Interviewer: The target is 7,8-dihydroneopterin aldolase, with this sequence: MSGDRLLLEGMEFYGFHGDIDAERALGGRFRVDVELRADLRAAGRSDSLVDTLDYVRCFQLVREVVEDRQYRLLEAVAQAIADALLEQPRAEGVRVRVAKQPPLRGGFDTFAVVIERARPAGAVEG

The starting minibinder is: SMTPAQRARMKRRLEKFLNVLYASREKGTTENLQSNTQYFPEVGPEEARASLRAILAFVDAGDLDGAERESKALLARYN

Modelled complex:
Amino acid sequence: MSGDRLLLEGMEFYGFHGDIDAERALGGRFRVDVELRADLRAAGRSDSLVDTLDYVRCFQLVREVVEDRQYRLLEAVAQAIADALLEQPRAEGVRVRVAKQPPLRGGFDTFAVVIERARPAGAVEG
Amino acid sequence: SMTPAQRARMKRRLEKFLNVLYASREKGTTENLQSNTQYFPEVGPEEARASLRAILAFVDAGDLDGAERESKALLARYN
């Protein structure tokens, strides 16, 4: 397995995630940064989109989770993003960072979660 | 004119904006409304863009009744 990565950084969306009723009703801004593990050697040789992960599609998948769904925990938002991205066969793994401003003024500017997930190895054929 | 996907996205954006407006009126704050307007679509027919600018101006002025009226009028175009 290569160490190759594709990065989508600085994605911002308006969403309605949170455990507090006001967060869910009023919404807020969410920043997402994604690092996808995939073998890029074939695409680097072929210069063809069919051999890589389409970053426009990756962006759309992230947007759909953040804008069109509602979760109480940022951990759940991050997990849903990872799941959506890993449905793509070329995605071997993903690191997802999701950040928001805290709903209460608590002495820090950002609450963020970072998760890392990988495609399950050796799925049993049915 | 807009594609069906663009119309659906515009409709969802306006519906969510109205929900934020109702919650903002109840809580007596406009900060979240102002933040939400930064995500208004940049694409669409000129009339829709003019209406979105009017909504933004109403929000900036704290005129939630004006923002509501304009938003509902625009939303009706997409039903």

All structures and binding effects here are predicted from computer models, not measured.

Is there any binding benefit from F40V in the binder?

Designer: None, it's a predicted liability. Phe40, on helix 2, has no steady target contact, yet with valine there is no reliable docking. The contacts don't explain this. The starting design remains the template, our best so far.

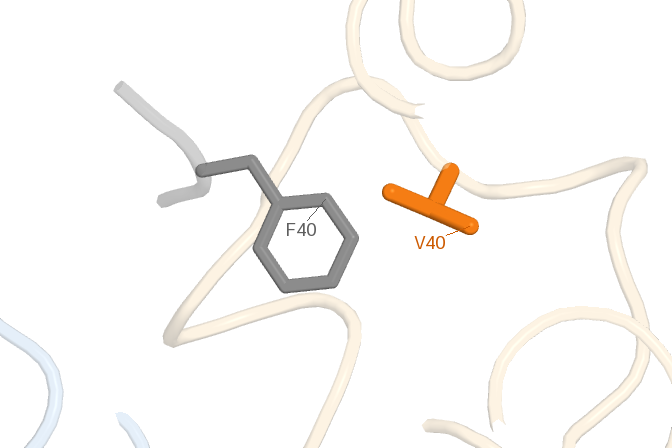
F40V overlaid on the earlier pose, with the old side chain gray, the new orange, and no target residue (otherwise blue) near enough to draw. Only one of the repeated predictions is pictured each time, with dashes for its possible hydrogen bonds; the discussion ignores those that don't recur across predictions.

Interviewer: Consider R53I. Does it raise, lower or preserve binding?

Designer: It lowers predicted binding. Arg53, on helix 3, also lacks a steady target contact, so it's unclear why isoleucine makes the binder's placement uncertain.

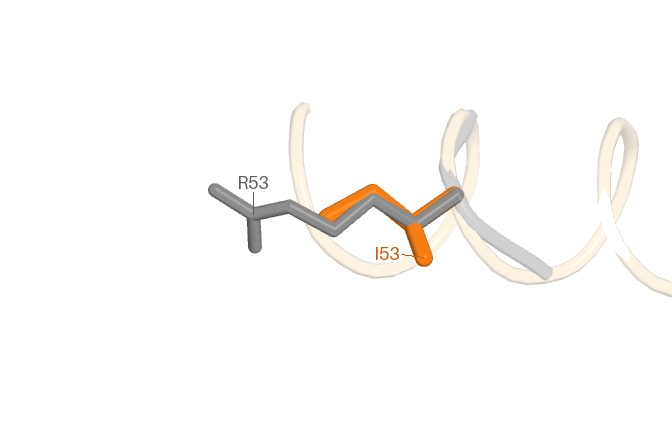
R53I overlaid on the earlier pose, with no target residue in range.

Interviewer: Following R12K and Y39H, how does the binder compare with the template?

Designer: It's predicted to bind worse. Arg12, on helix 1, forms a salt bridge with target Asp68, while Tyr39, on helix 2, rests against target Phe13, Tyr14 and Arg29. The variant has no convincing fit. Both replacements are smaller and may fall short of their partners, but neither can be blamed individually.

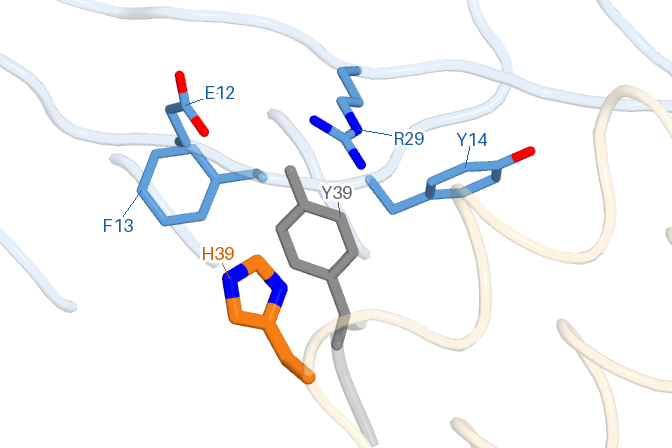
Y39H overlaid on the earlier pose, beside target Glu12, Phe13, Tyr14 and Arg29.

Interviewer: Do K27M and N32P make it a weaker binder?

Designer: Not weaker, just about equivalent in the prediction, so the template stays. On helix 1, Met27 keeps lysine's contact with target Leu26 but loses Ala22. On helix 2, Pro32 still touches Leu26 and keeps the backbone hydrogen bond to target Tyr14. It loses asparagine's bond to the target's Gly27 backbone, suggesting that bond is dispensable.

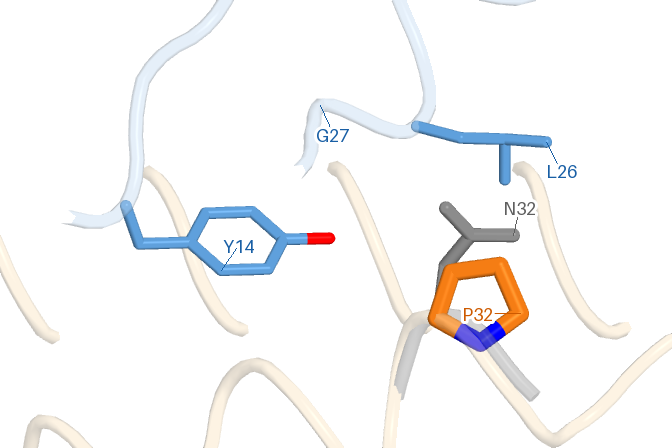
N32P with target Tyr14, Leu26 and Gly27.

Interviewer: What's the expected outcome of A23M?

Designer: Likely impaired binding. Ala23, on helix 1, nestles against target Ala25 and Leu26. With methionine the docking becomes unreliable, perhaps because that spot has room only for a small side chain.

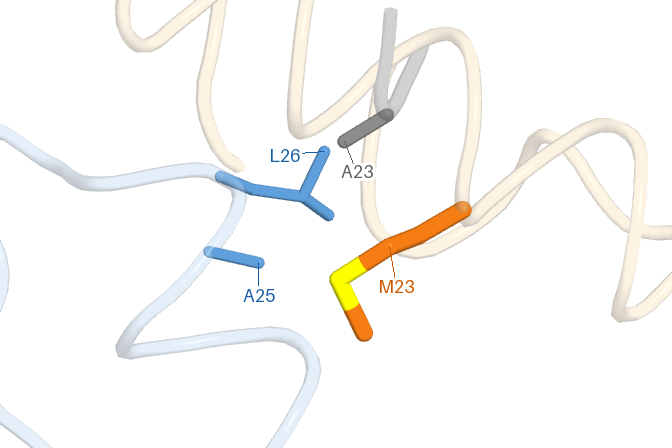
A23M with target Ala25 and Leu26.

Interviewer: Should I prioritize P41R?

Designer: No, predicted binding falls. Pro41, on helix 2, has no lasting contact with the target, so the contacts can't say why the arginine variant lacks a dependable fit.

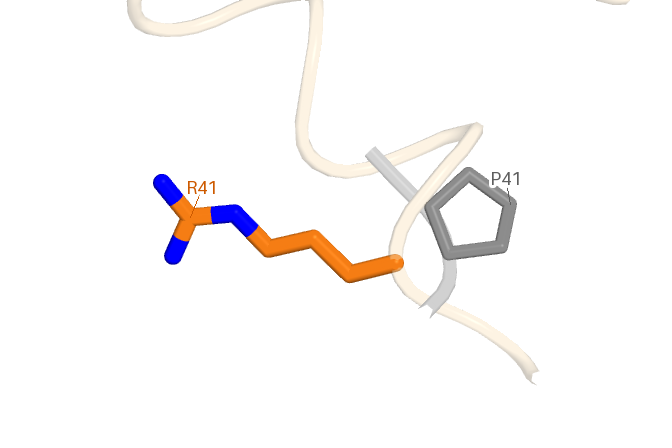
P41R, with no target residue in range.

Interviewer: Does Q38E bring any benefit?

Designer: Yes, a predicted benefit. Gln38, on helix 2, hydrogen-bonds to target Arg29, on a strand. Glutamate has a similar shape but a negative charge, turning that contact into a salt bridge, which probably accounts for the gain. This becomes the template.

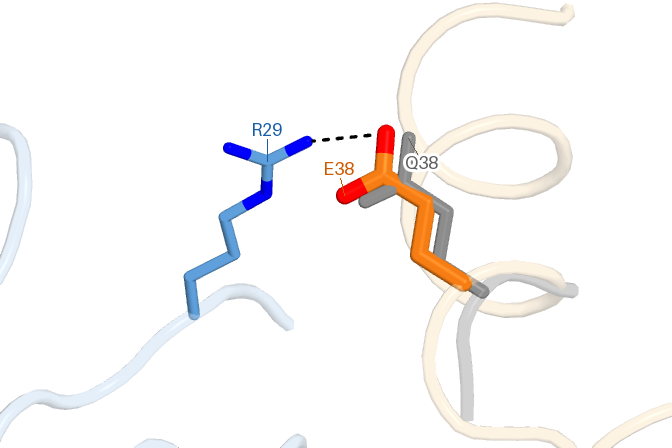
Q38E with target Arg29.

Interviewer: Consider E38V. Does binding rise, fall or hold?

Designer: It's predicted to fall, so Glu38 stays. Short, uncharged valine can offer target Arg29 neither a salt bridge nor a side-chain hydrogen bond, which may be why this variant has no clear placement.

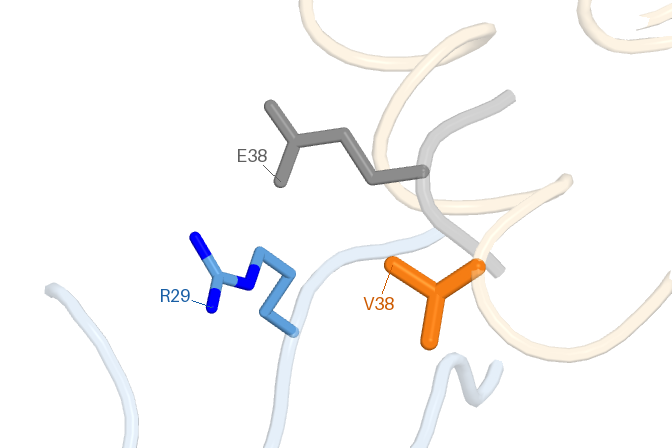
E38V with target Arg29.

Interviewer: After K27T and Y39I, how does the binder compare?

Designer: It's modelled as binding worse, with uncertain docking. In the template, Lys27 touches target Ala22 and Leu26, and Tyr39 lies across target Glu12, Phe13, Tyr14 and Arg29. Isoleucine may cover those strand residues less well than a flat ring, though this round doesn't separate the two mutations.

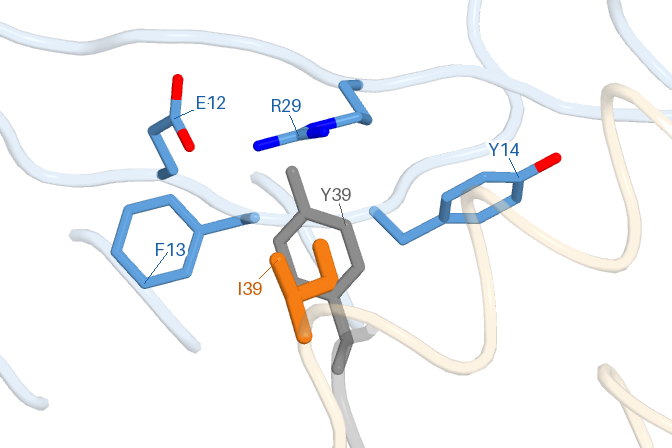
Y39I with target Glu12, Phe13, Tyr14 and Arg29.

Interviewer: I wonder whether R9Q with N32M weakens binding.

Designer: Yes, it's predicted to be far weaker, with no trustworthy fit. Arg9, on helix 1, bridges to target Glu67 while lying against the similarly charged Arg63. Glutamine gives up the charge, and methionine gives up Asn32's polar amide beside target Gly27. Either or both could be responsible.

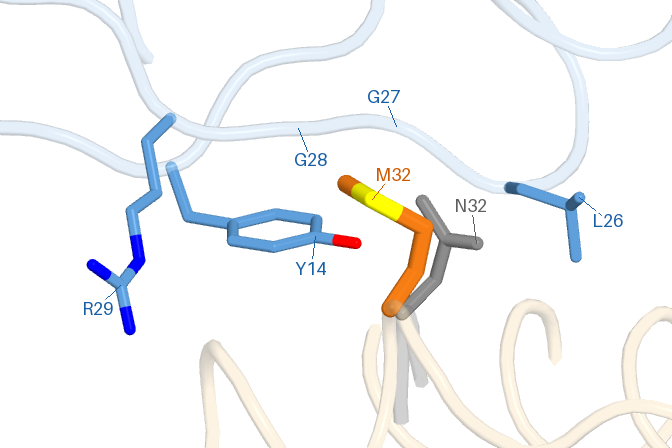
N32M overlaid on the earlier pose, beside target Tyr14, Leu26, Gly27, Gly28 and Arg29.

Interviewer: Give me the expected outcome of Y39W.

Designer: Likely impaired relative to the template, and the placement becomes doubtful. Tryptophan is aromatic too, but bulkier and without the hydroxyl. I infer that the patch around target Phe13, Tyr14 and Arg29 suits tyrosine's particular shape.

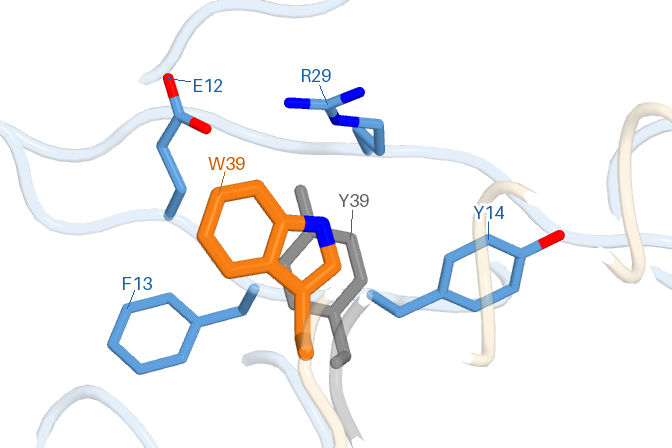
Y39W with target Glu12, Phe13, Tyr14 and Arg29.

Interviewer: Should N32I be a priority?

Designer: No, predicted binding falls sharply, and no credible complex emerges. Asn32 sits against target Tyr14 and the loop carrying Leu26 and Gly27. Isoleucine is nonpolar and branches close to its backbone, so it may crowd that loop.

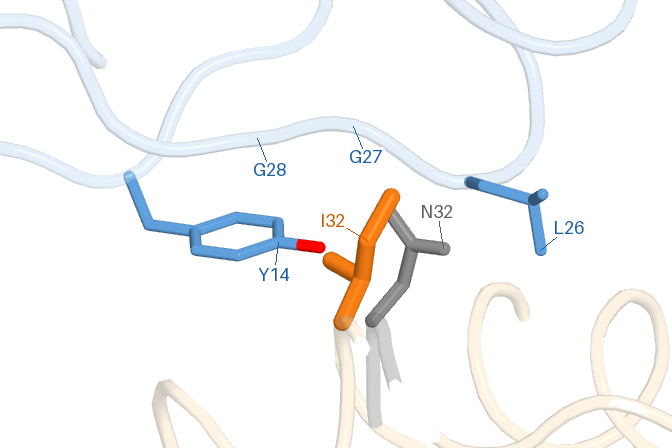
N32I overlaid on the earlier pose, beside target Tyr14, Leu26, Gly27 and Gly28.

Interviewer: Any benefit from S35D together with P41I?

Designer: Yes, a large predicted benefit, and this becomes the template. On helix 2, Ser35 hydrogen-bonds to target Arg29. Asp35 makes a backbone hydrogen bond to it and leans on target Tyr14, bringing a negative charge near the arginine. Ile41, like proline, has no steady target contact.

Elsewhere, binder Tyr39 gains a hydrogen bond to target Glu67, binder Val20 gains contact with target Leu26, and binder Arg13 comes near the similarly charged target Arg63. Binder Glu38 loses its bridge to Arg29, while binder Ala23 and Tyr39 lose touch with target Ala25 and Glu12, respectively. The binder seems to settle differently, and neither mutation can take sole credit.

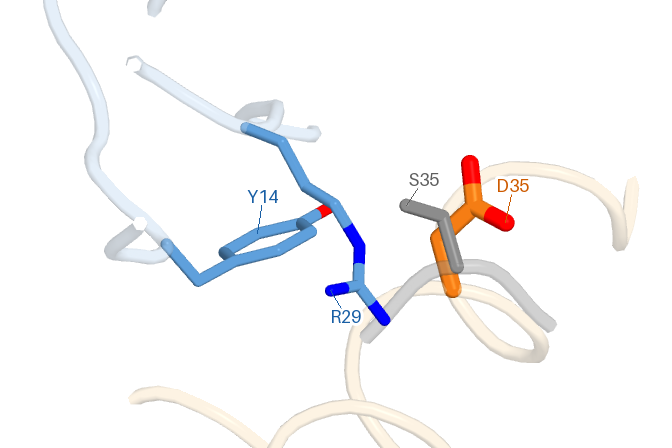
S35D with target Tyr14 and Arg29.

Interviewer: Take K27L. Does it raise, lower or preserve binding?

Designer: It roughly preserves predicted binding. Lysine and leucine both touch target Leu26, so the hydrocarbon portion may matter more than the charge. The template keeps Lys27.

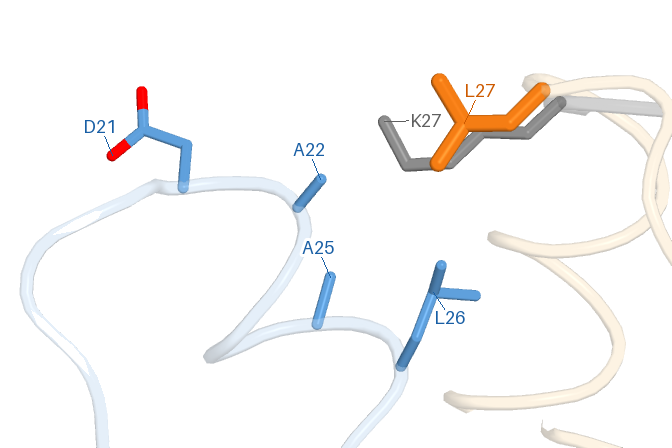
K27L with target Asp21, Ala22, Ala25 and Leu26.

Interviewer: Following N32R, how does it compare with the template?

Designer: It's predicted to bind comparably, and Asn32 stays. Arginine keeps the backbone bond to target Tyr14 and the contact with Leu26. As with proline, the bond to target Gly27 goes without evident cost.

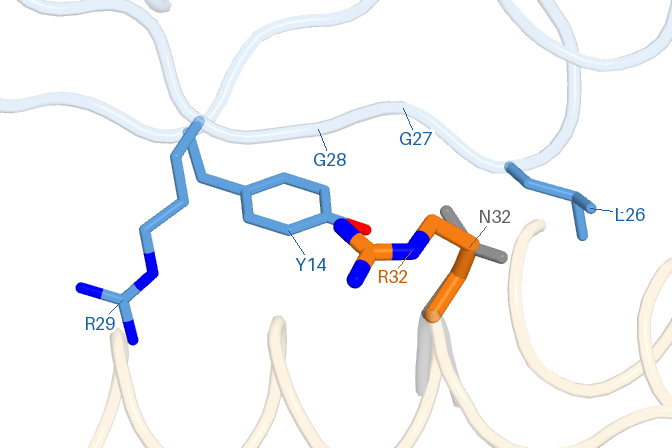
N32R with target Tyr14, Leu26, Gly27, Gly28 and Arg29.

Interviewer: Would N36L make it a weaker binder?

Designer: Not weaker; it's predicted to be stronger, in fact. Both residues, on helix 2, lie against target Tyr14. The partner is unchanged, but nonpolar leucine probably suits the aromatic ring better than an amide does. Leu36 joins the template.

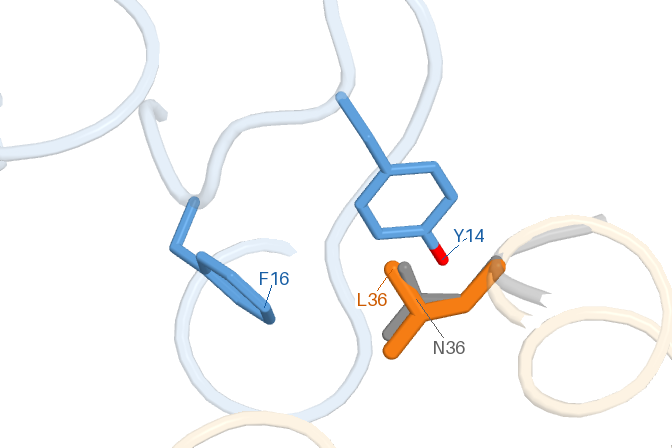
N36L with target Tyr14 and Phe16.

Interviewer: What outcome is expected for N32L?

Designer: Likely impaired binding. Leucine retains the contacts with target Tyr14 and Leu26 and loses the Gly27 bond, just as arginine does, so the contacts don't explain the difference. Taken with isoleucine, and less clearly methionine, it suggests that a bulky, wholly nonpolar side chain sits poorly beside this loop's polar backbone.

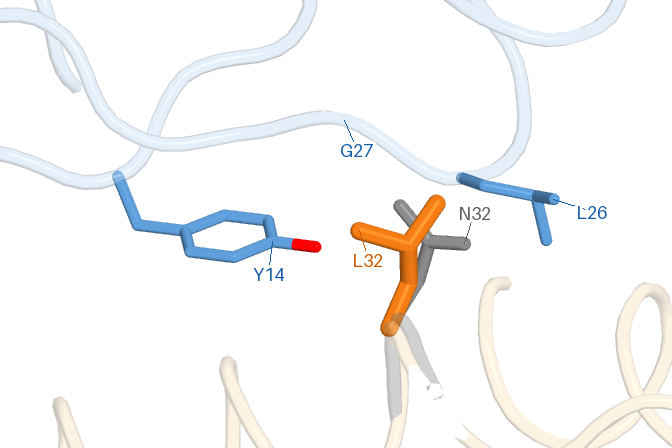
N32L with target Tyr14, Leu26 and Gly27.

Interviewer: Should I prioritize R13Q when choosing binders to make?

Designer: No, computed binding falls. In this template Arg13, on helix 1, forms a salt bridge with target Glu67, which glutamine reduces to a hydrogen bond. That loss apparently outweighs any relief from repulsion by target Arg63.

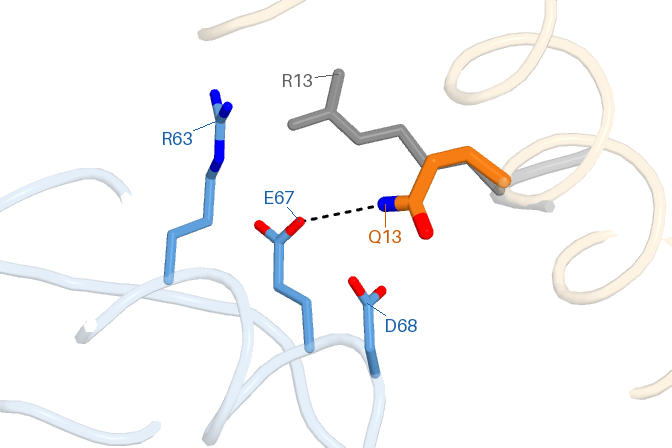
R13Q with target Arg63, Glu67 and Asp68.

Interviewer: Which design is best overall?

Designer: The one carrying S35D, N36L, Q38E and P41I. It's predicted to bind far better than the starting design, and its interface is modelled with confidence.

Its sequence is: SMTPAQRARMKRRLEKFLNVLYASREKGTTENLQDLTEYFIEVGPEEARASLRAILAFVDAGDLDGAERESKALLARYN

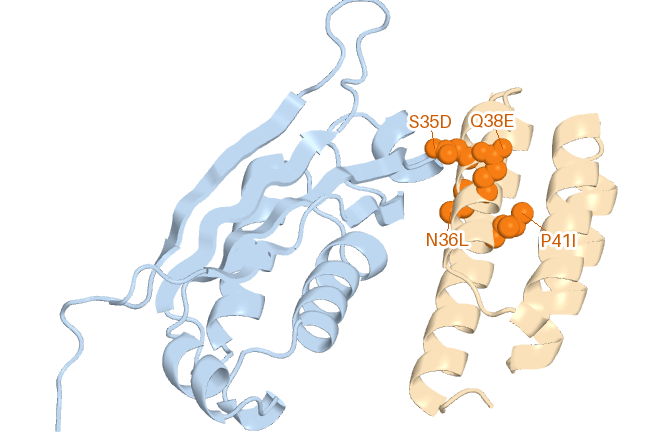
The final complex, with the target pale blue, the binder pale orange and the side chains that differ from the start as orange spheres.

Interviewer: What does this target want from a binder?

Designer: The predictions favor a nonpolar center with matching charges on either side. On binder helix 1, positive Arg9, Arg12, Arg13 and Lys16 pair with the target's acidic Glu67 and Asp68, although only Arg13 is changed on its own. On helix 2, acidic residues are favored near target Arg29. Glu38 makes that bridge at first, while Asp35 and Glu42 make it in the final design.

In the center, the predictions favor nonpolar Leu36 against target Tyr14, and Tyr39 across the target's strands, with a hydrogen bond to Glu67. Binder Val20 covers target Phe16 and Leu26, and position 27 meets Leu26 about equally well with lysine or leucine. Binder position 32 bonds through the backbone to Tyr14 and accepts asparagine or arginine, or proline when paired with K27M.

They disfavor isoleucine or leucine at 32, methionine at 23, tryptophan at 39, and neutral replacements that break a salt bridge, as R13Q and E38V do. F40V, P41R and R53I all lower predicted binding too, so a position without target contacts isn't necessarily free to change.